A binding site made mostly of beta strands poses an awkward chemical problem. Greasy side chains lie next to charged and polar ones, so a partner has to cover the former without burying the latter away from water unpaired. Here the site belonged to the delta subunit of malonate decarboxylase from Acidocella, and the binder was a nanobody, numbered sequentially along its chain rather than by an antibody scheme. All structures and binding effects below were computed, not measured, and may be mistaken.

Target sequence: MEQFQIRIEPARPAPGGRRLASLGVNASGNLELLVERSLPPGEAVFDIATAATGFRDLWEAVISDLCARLPVGGLHFSINDGGARPDVVGLRLMQGAALMEQPA

Starting nanobody: QVQLQESGGGLVQAGGSLRLSCAASEHADDIRSAGWFRQAPGKEREFVAAIQLFNGITYYADSVKGRFTISRDNAKRTQYLQMSSLKPEDTAVYYCAAGRFSIPREDPSDYDYWGQGTQVTVSS

Structure prediction before any mutation:
Amino acid sequence: MEQFQIRIEPARPAPGGRRLASLGVNASGNLELLVERSLPPGEAVFDIATAATGFRDLWEAVISDLCARLPVGGLHFSINDGGARPDVVGLRLMQGAALMEQPA
Amino acid sequence: QVQLQESGGGLVQAGGSLRLSCAASEHADDIRSAGWFRQAPGKEREFVAAIQLFNGITYYADSVKGRFTISRDNAKRTQYLQMSSLKPEDTAVYYCAAGRFSIPREDPSDYDYWGQGTQVTVSS
Repeated sequence: MEQFQIRIEPARPAPGGRRLASLGVNASGNLELLVERSLPPGEAVFDIATAATGFRDLWEAVISDLCARLPVGGLHFSINDGGARPDVVGLRLMQGAALMEQPA
Repeated sequence: QVQLQESGGGLVQAGGSLRLSCAASEHADDIRSAGWFRQAPGKEREFVAAIQLFNGITYYADSVKGRFTISRDNAKRTQYLQMSSLKPEDTAVYYCAAGRFSIPREDPSDYDYWGQGTQVTVSS
């Protein structure tokens, strides 16, 4: 198991008012995600615990691509990954960001 | 209501070790992180370490990195602080804390539940 943090700054503020969302499952080939609106609006933080070691650069690439396309500022993403492939990672993160766009 | 209870404090020689424990009286859905703070006489309460309940990720103040280890047994609702290579400047009352934010907060006001504190004294 490996753990690390990826910080994105600057980030455009995430719209919506929802404070907390969770989704997914920590099983082989999948991930669990908790998203919290708990940071200053110009930054986002991704805390990753993963069953797959040695893939930090891949996480950075997926997260950088996501943050270039979506406003996620103010959001903290906690990830509990069972070895998800990049397309599943991208999907789960986008789903989490979309849930947070809902009103409070 | 959730109550936190520390144990394991005491007197130890410089270079020694202690393990602190903190148990919660019951489960609370609004606890997403657990942590340890300390307060030396005449100083403000300062952050020591925290752990996210969701994924087990740990965080440390620079002054304790490499010497202290936080861990948590979620089933027992108990967090631990293993302290090694203790120095006289580690002397303080140690408080366990729990709060609603997963990302570690160094400000004590961001934590909702506190223990009563346990004294750790490191003699030279």

In the starting model, the binder's CDR2 lay against target strand residues including E32 to L34, D47 to A49 and S78 to N80. CDR3 reached the target's E36, V45, H76 and the loop holding S38 and L39, while CDR1 touched the target's L20. Each mutant was made from the current lead and compared with it.

The first mutant was S to R at position 102, in CDR3, and its predicted effect was strongly unfavorable for binding. The serine had hydrogen bonded to the target's E36 through both backbone and side chain. Arginine near a glutamate sounds attractive, but the mutant could not be placed reliably on the target. The long side chain probably did not fit where a small hydroxyl had.

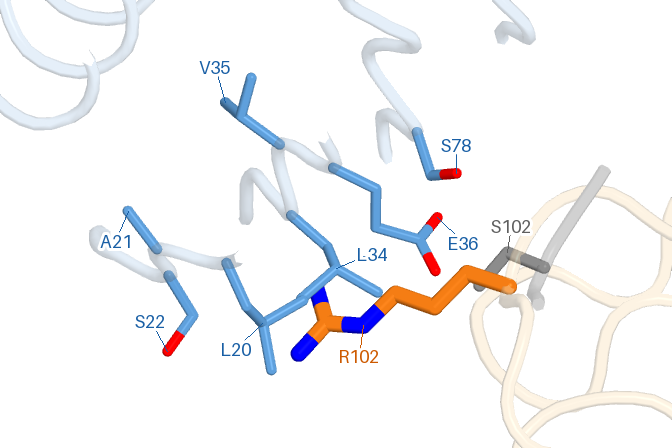
S to R at position 102, overlaid on the earlier pose near target L34, E36 and S78, with the old side chain gray, the new one orange and target residues blue. Dashes in these pictures mark polar contacts in a single prediction; the text counts only contacts that most of the models share.

Following R to T at position 105, also in CDR3, the binder was predicted to bind far less tightly. The arginine had donated a hydrogen bond to the backbone of the target's S38, and with threonine the binding mode became uncertain. A short, branched residue may have lacked the reach, or altered the shape of CDR3.

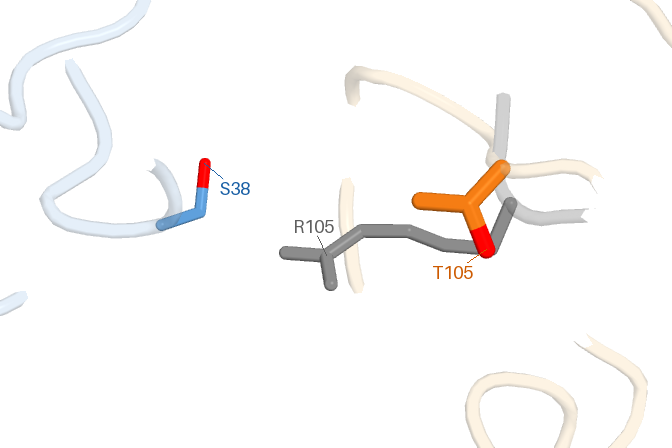
R to T at position 105, overlaid on the earlier pose beside target S38.

According to the structural model, S to G at position 102 decreased binding. Glycine kept a backbone able to bond with the target's E36, but had no hydroxyl, and no dependable complex emerged. Since both enlarging and removing the side chain hurt, the position seemed to need a small hydrogen bond donor. Glycine may also have loosened the loop.

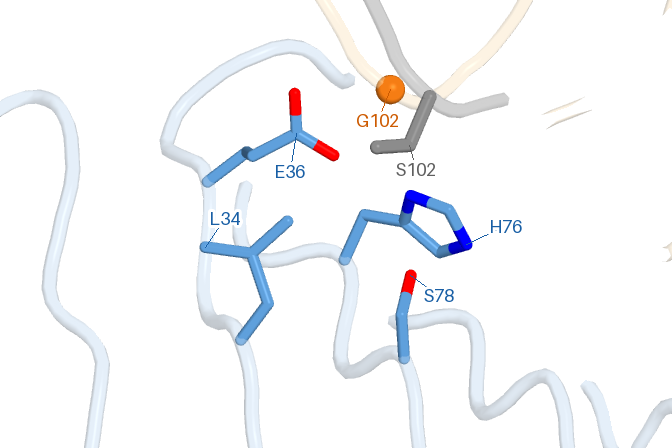
S to G at position 102, with target L34, E36, H76 and S78.

For F to Y at position 54 together with S to T at position 102, the computed effect was very unfavorable. The phenylalanine, in CDR2, had rested across the target's E32, L33, L34, S78, I79 and N80. These substitutions added only a hydroxyl to that ring and a methyl beside the target's E36, yet the model no longer settled on an arrangement. Either addition could have caused crowding, and the pair could not be separated.

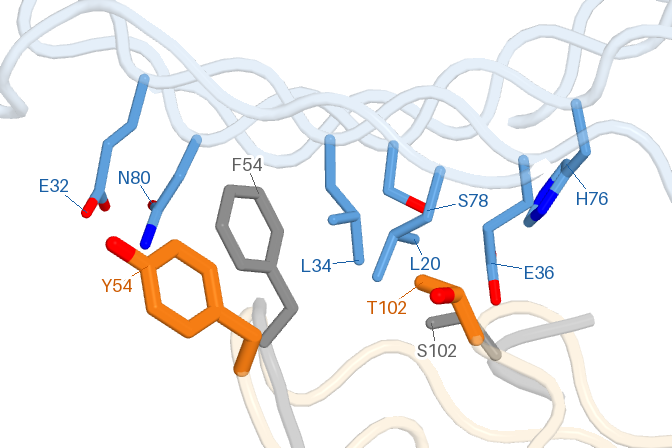
F to Y at position 54 and S to T at position 102, overlaid on the earlier pose near target E32, L34, E36 and N80.

With I to Y at position 103, in CDR3, the binder was expected to bind more tightly. Isoleucine had sat against the target's L39, V45 and H76. Tyrosine kept those contacts and added a hydrogen bond to the target's R7, although the binder's Q52 lost its bond to the target's S78. A ring with a polar tip plausibly suited a greasy patch with an arginine at its edge. This mutant became the current lead.

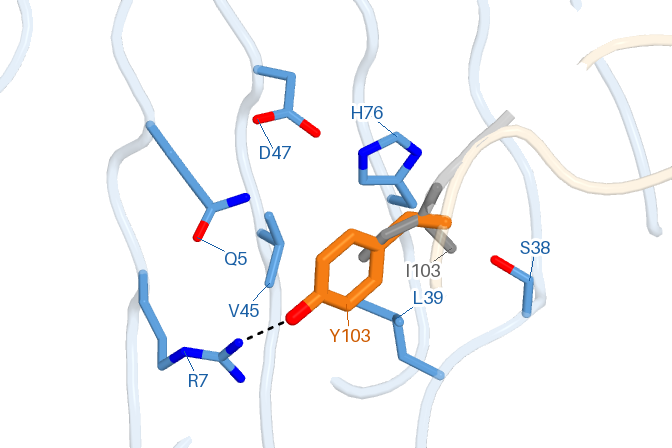
I to Y at position 103, with target R7, L39, V45 and H76.

In the model, F to T at position 54 combined with Y to T at position 103 sharply decreased binding. Two aromatic rings were gone at once, one from the target's L34 region and one from its L39 and V45 patch, and no trustworthy placement remained. Threonine probably covered too little surface, though the damage could not be assigned to either position.

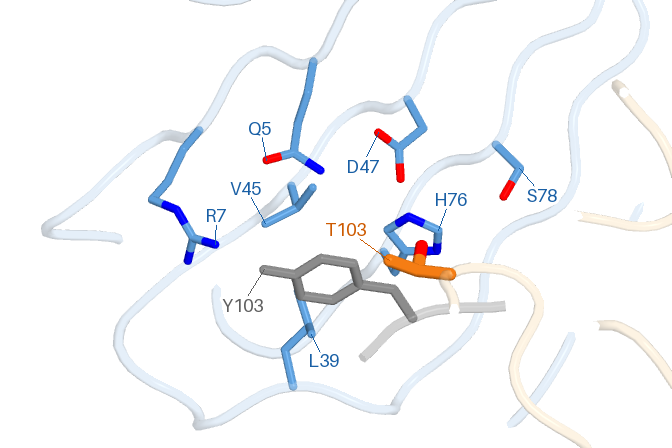
Y to T at position 103, overlaid on the earlier pose near target R7, L39, V45 and H76.

Next came N to R at position 55, in CDR2, with a predicted effect that was heavily unfavorable. In the current lead, this asparagine hydrogen bonded to the backbone of the target's D47. The arginine mutant had no well-defined binding mode. A compact amide can pair with a strand backbone at close range, and the much longer arginine likely could not.

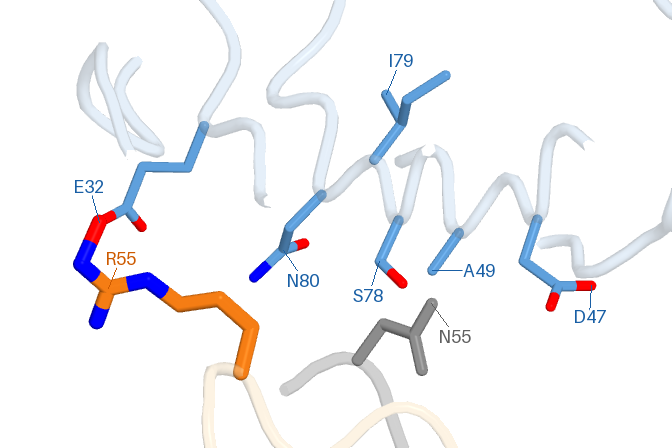
N to R at position 55, with target D47, A49, I79 and N80.

After I to V at position 57, in CDR2, the binder was predicted to hold the target more tightly. Isoleucine had touched the target's Q3, D47, I48 and A49, whereas valine kept only Q3 and D47. Meanwhile the binder's N55 gained contact with the target's A49 and a hydrogen bond to the I79 backbone, and its Q52 regained the bond to the target's S78. The binder's F54 stopped touching target I79 and N80. Removing a methyl group may have let the loop seat differently, to the benefit of its polar residues. V57 joined Y103 in the current lead.

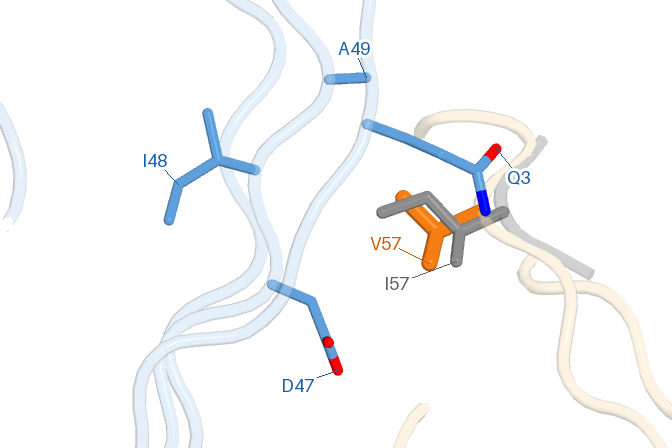
I to V at position 57, with target Q3, D47, I48 and A49.

According to the model, F to L at position 101, in CDR3, left binding about the same. Phenylalanine had leaned on the target's S38, and leucine met the target's E36 instead. The ring did not appear essential against these polar neighbors, but with nothing gained, the current lead kept F101.

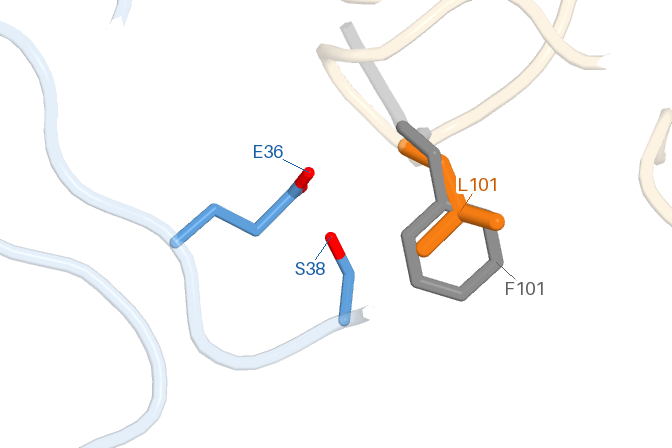
F to L at position 101, with target E36 and S38.

F to W at position 54 plus N to E at position 55 had a strongly unfavorable computed effect. The binder's F54 had covered target E32, L33, L34 and S78, and its N55 had bonded to the target backbone at D47 and I79. The double mutant could not be positioned with any certainty. Tryptophan may have been too bulky, while glutamate lacked a side chain donor and brought negative charge near the target's D47. Either could explain the result.

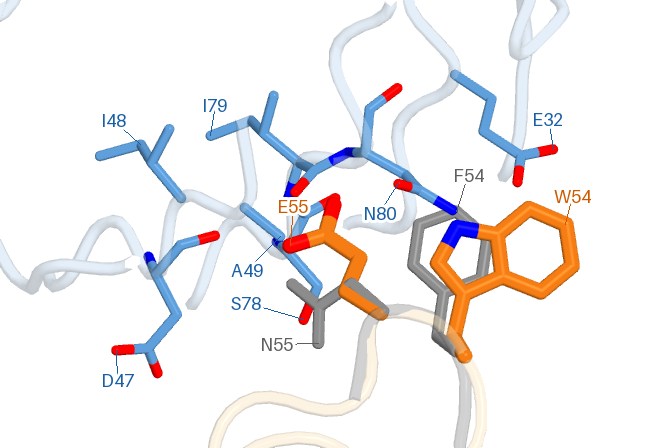
F to W at position 54 and N to E at position 55, overlaid on the earlier pose near target E32, D47, I79 and N80.

Following R to G at position 32, in CDR1, the binder was expected to bind much less tightly. The arginine had lain against the target's L20, and glycine made no lasting contact. The binder's S102 also lost a hydrogen bond to the target's E36. That knock-on loss suggested that the arginine helped support CDR3 as well as covering the leucine.

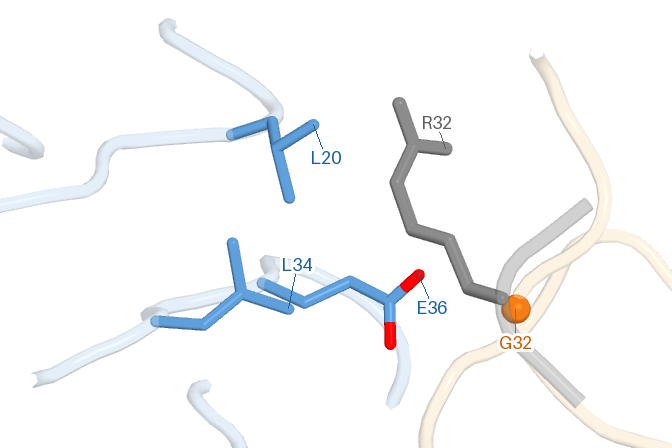
R to G at position 32, with target L20, L34 and E36.

In the structural model, N to R at position 55, now on the V57 background, greatly decreased binding. By this stage the asparagine bonded to the target backbone at D47 and I79 and touched target A49 and N80. Arginine again left the complex poorly defined, so trimming the nearby position 57 had apparently not made room for it.

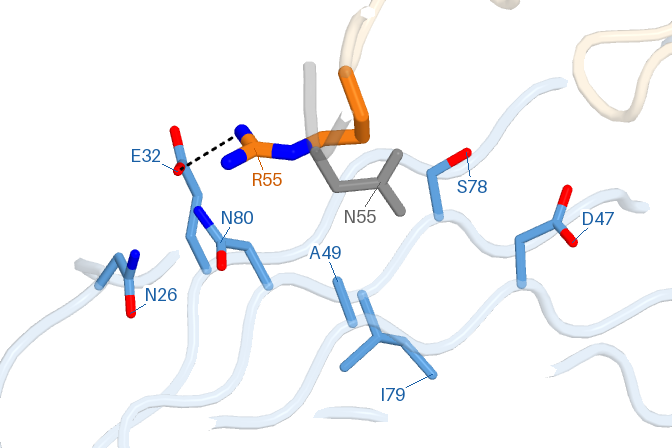
N to R at position 55, with target D47, A49, S78, I79 and N80.

For R to Q at position 105, the predicted effect was unfavorable. The arginine had both touched the target's S38 and bonded to its backbone, while glutamine kept no persistent contact. Along with the threonine mutant, this hinted that arginine's length or charge mattered, and that simply being polar was not enough.

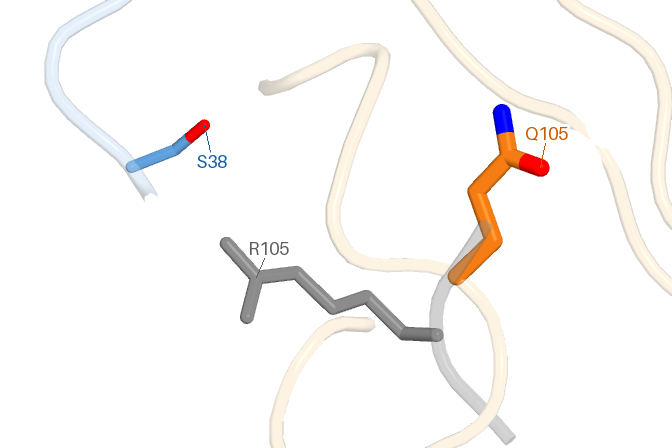
R to Q at position 105, beside target S38.

With Y to D at position 103, the binder was predicted to bind less tightly. Aspartate still touched the target's L39 and H76 and found a hydrogen bond to its S38, but gave up tyrosine's contact with V45 and bond to R7. A short, charged side chain was probably a poor cover for this largely nonpolar patch, even with a new hydrogen bond.

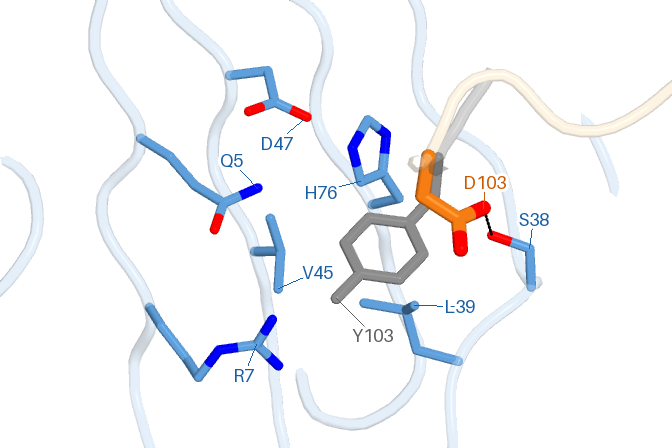
Y to D at position 103, with target R7, S38, L39, V45 and H76.

According to the model, A to S at position 28 together with Q to I at position 52 increased binding. Position 28, in CDR1, had no regular contact with the target before or after. In CDR2, isoleucine stayed against the target's D47 but gave up glutamine's hydrogen bonds to D47 and S78. The binder's Y59 gained contact and a hydrogen bond with the target's Q5, and its N55 came against the target's I79, while its T58 lost a backbone bond to the target's Q3. Location made position 52 the likelier cause, perhaps through a better fit of CDR2, but neither substitution was tested alone. Both entered the current lead.

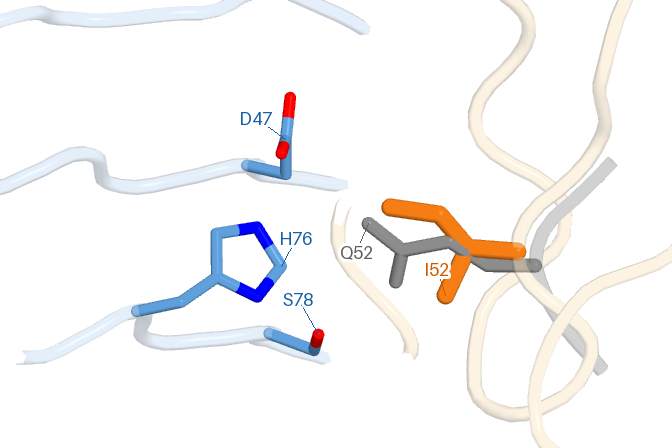
Q to I at position 52, with target D47, H76 and S78.

The computed effect of N to V at position 55 was severely unfavorable. Valine is close to asparagine in size, but its side chain could not replace the hydrogen bonds to the target backbone at D47 and I79, and no reliable complex was obtained. Taken with the other mutants here, this suggested that the position needed both compactness and an amide's bonding ability.

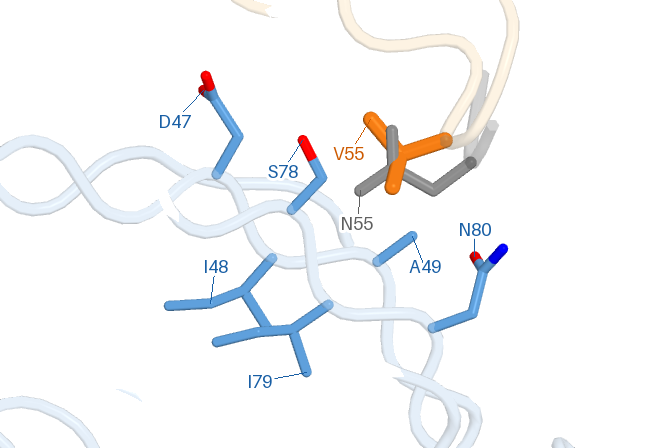
N to V at position 55, with target D47, A49, I79 and N80.

Following G to R at position 99, in CDR3, the binder was expected to bind more tightly. Neither residue held a contact with the target. Elsewhere, the binder's V57 picked up the target's A49 and its T58 recovered the backbone bond to the target's Q3, while its R105 lost the bond to the target's S38. Replacing glycine may have stiffened CDR3, but the contacts did not really explain the gain. The substitution was kept.

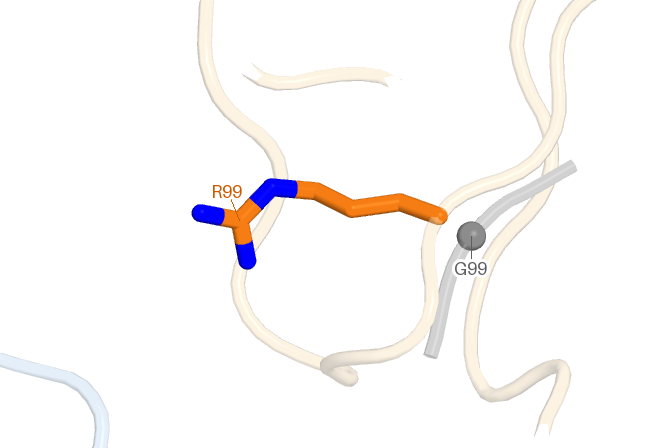
G to R at position 99, with no target residue close enough to be drawn.

That mutant was the best design overall, predicted to bind far better than the starting nanobody and with a confidently modelled interface. It carried S28, I52, V57, R99 and Y103.

Final nanobody: QVQLQESGGGLVQAGGSLRLSCAASEHSDDIRSAGWFRQAPGKEREFVAAIILFNGVTYYADSVKGRFTISRDNAKRTQYLQMSSLKPEDTAVYYCAARRFSYPREDPSDYDYWGQGTQVTVSS

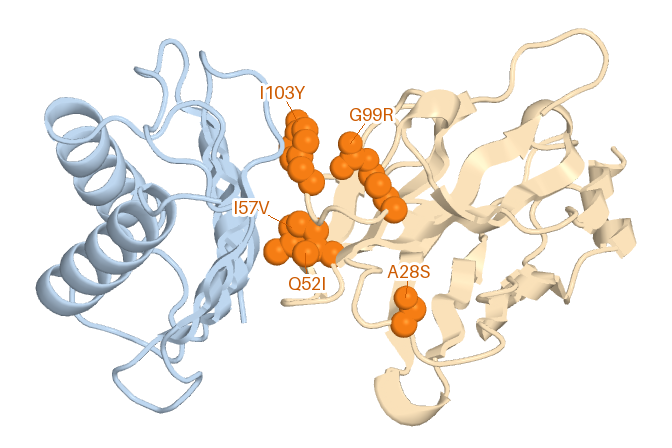
The whole final complex, with the target pale blue, the binder pale orange and the side chains that differ from the start shown as orange spheres.

Against this target, the predictions favored a compact CDR2 fitted closely to the strands. That meant asparagine at binder position 55 for the target backbone at D47 and I79, valine rather than isoleucine at 57, and the binder's T58 and Y59 bonding to target Q3, Q5 and D47. Phenylalanine at binder position 54 covered the target's L34 region in every lead, although it was only ever changed alongside another residue. Isoleucine at 52 was likewise supported only as part of a pair.

In the other loops, the predictions favored serine at binder position 102 for the target's E36, tyrosine at 103 to span the target's L39, V45 and H76 and reach R7, and arginine at 32 against the target's L20. Arginine was also preferred at binder positions 99 and 105, though neither held a steady contact in the final model, while 101 tolerated leucine. The things to avoid were long or nonpolar replacements at 55, glycine at 32 or 102, a short acid at 103, and arginine at 55 or 102 just because a target carboxylate lay nearby.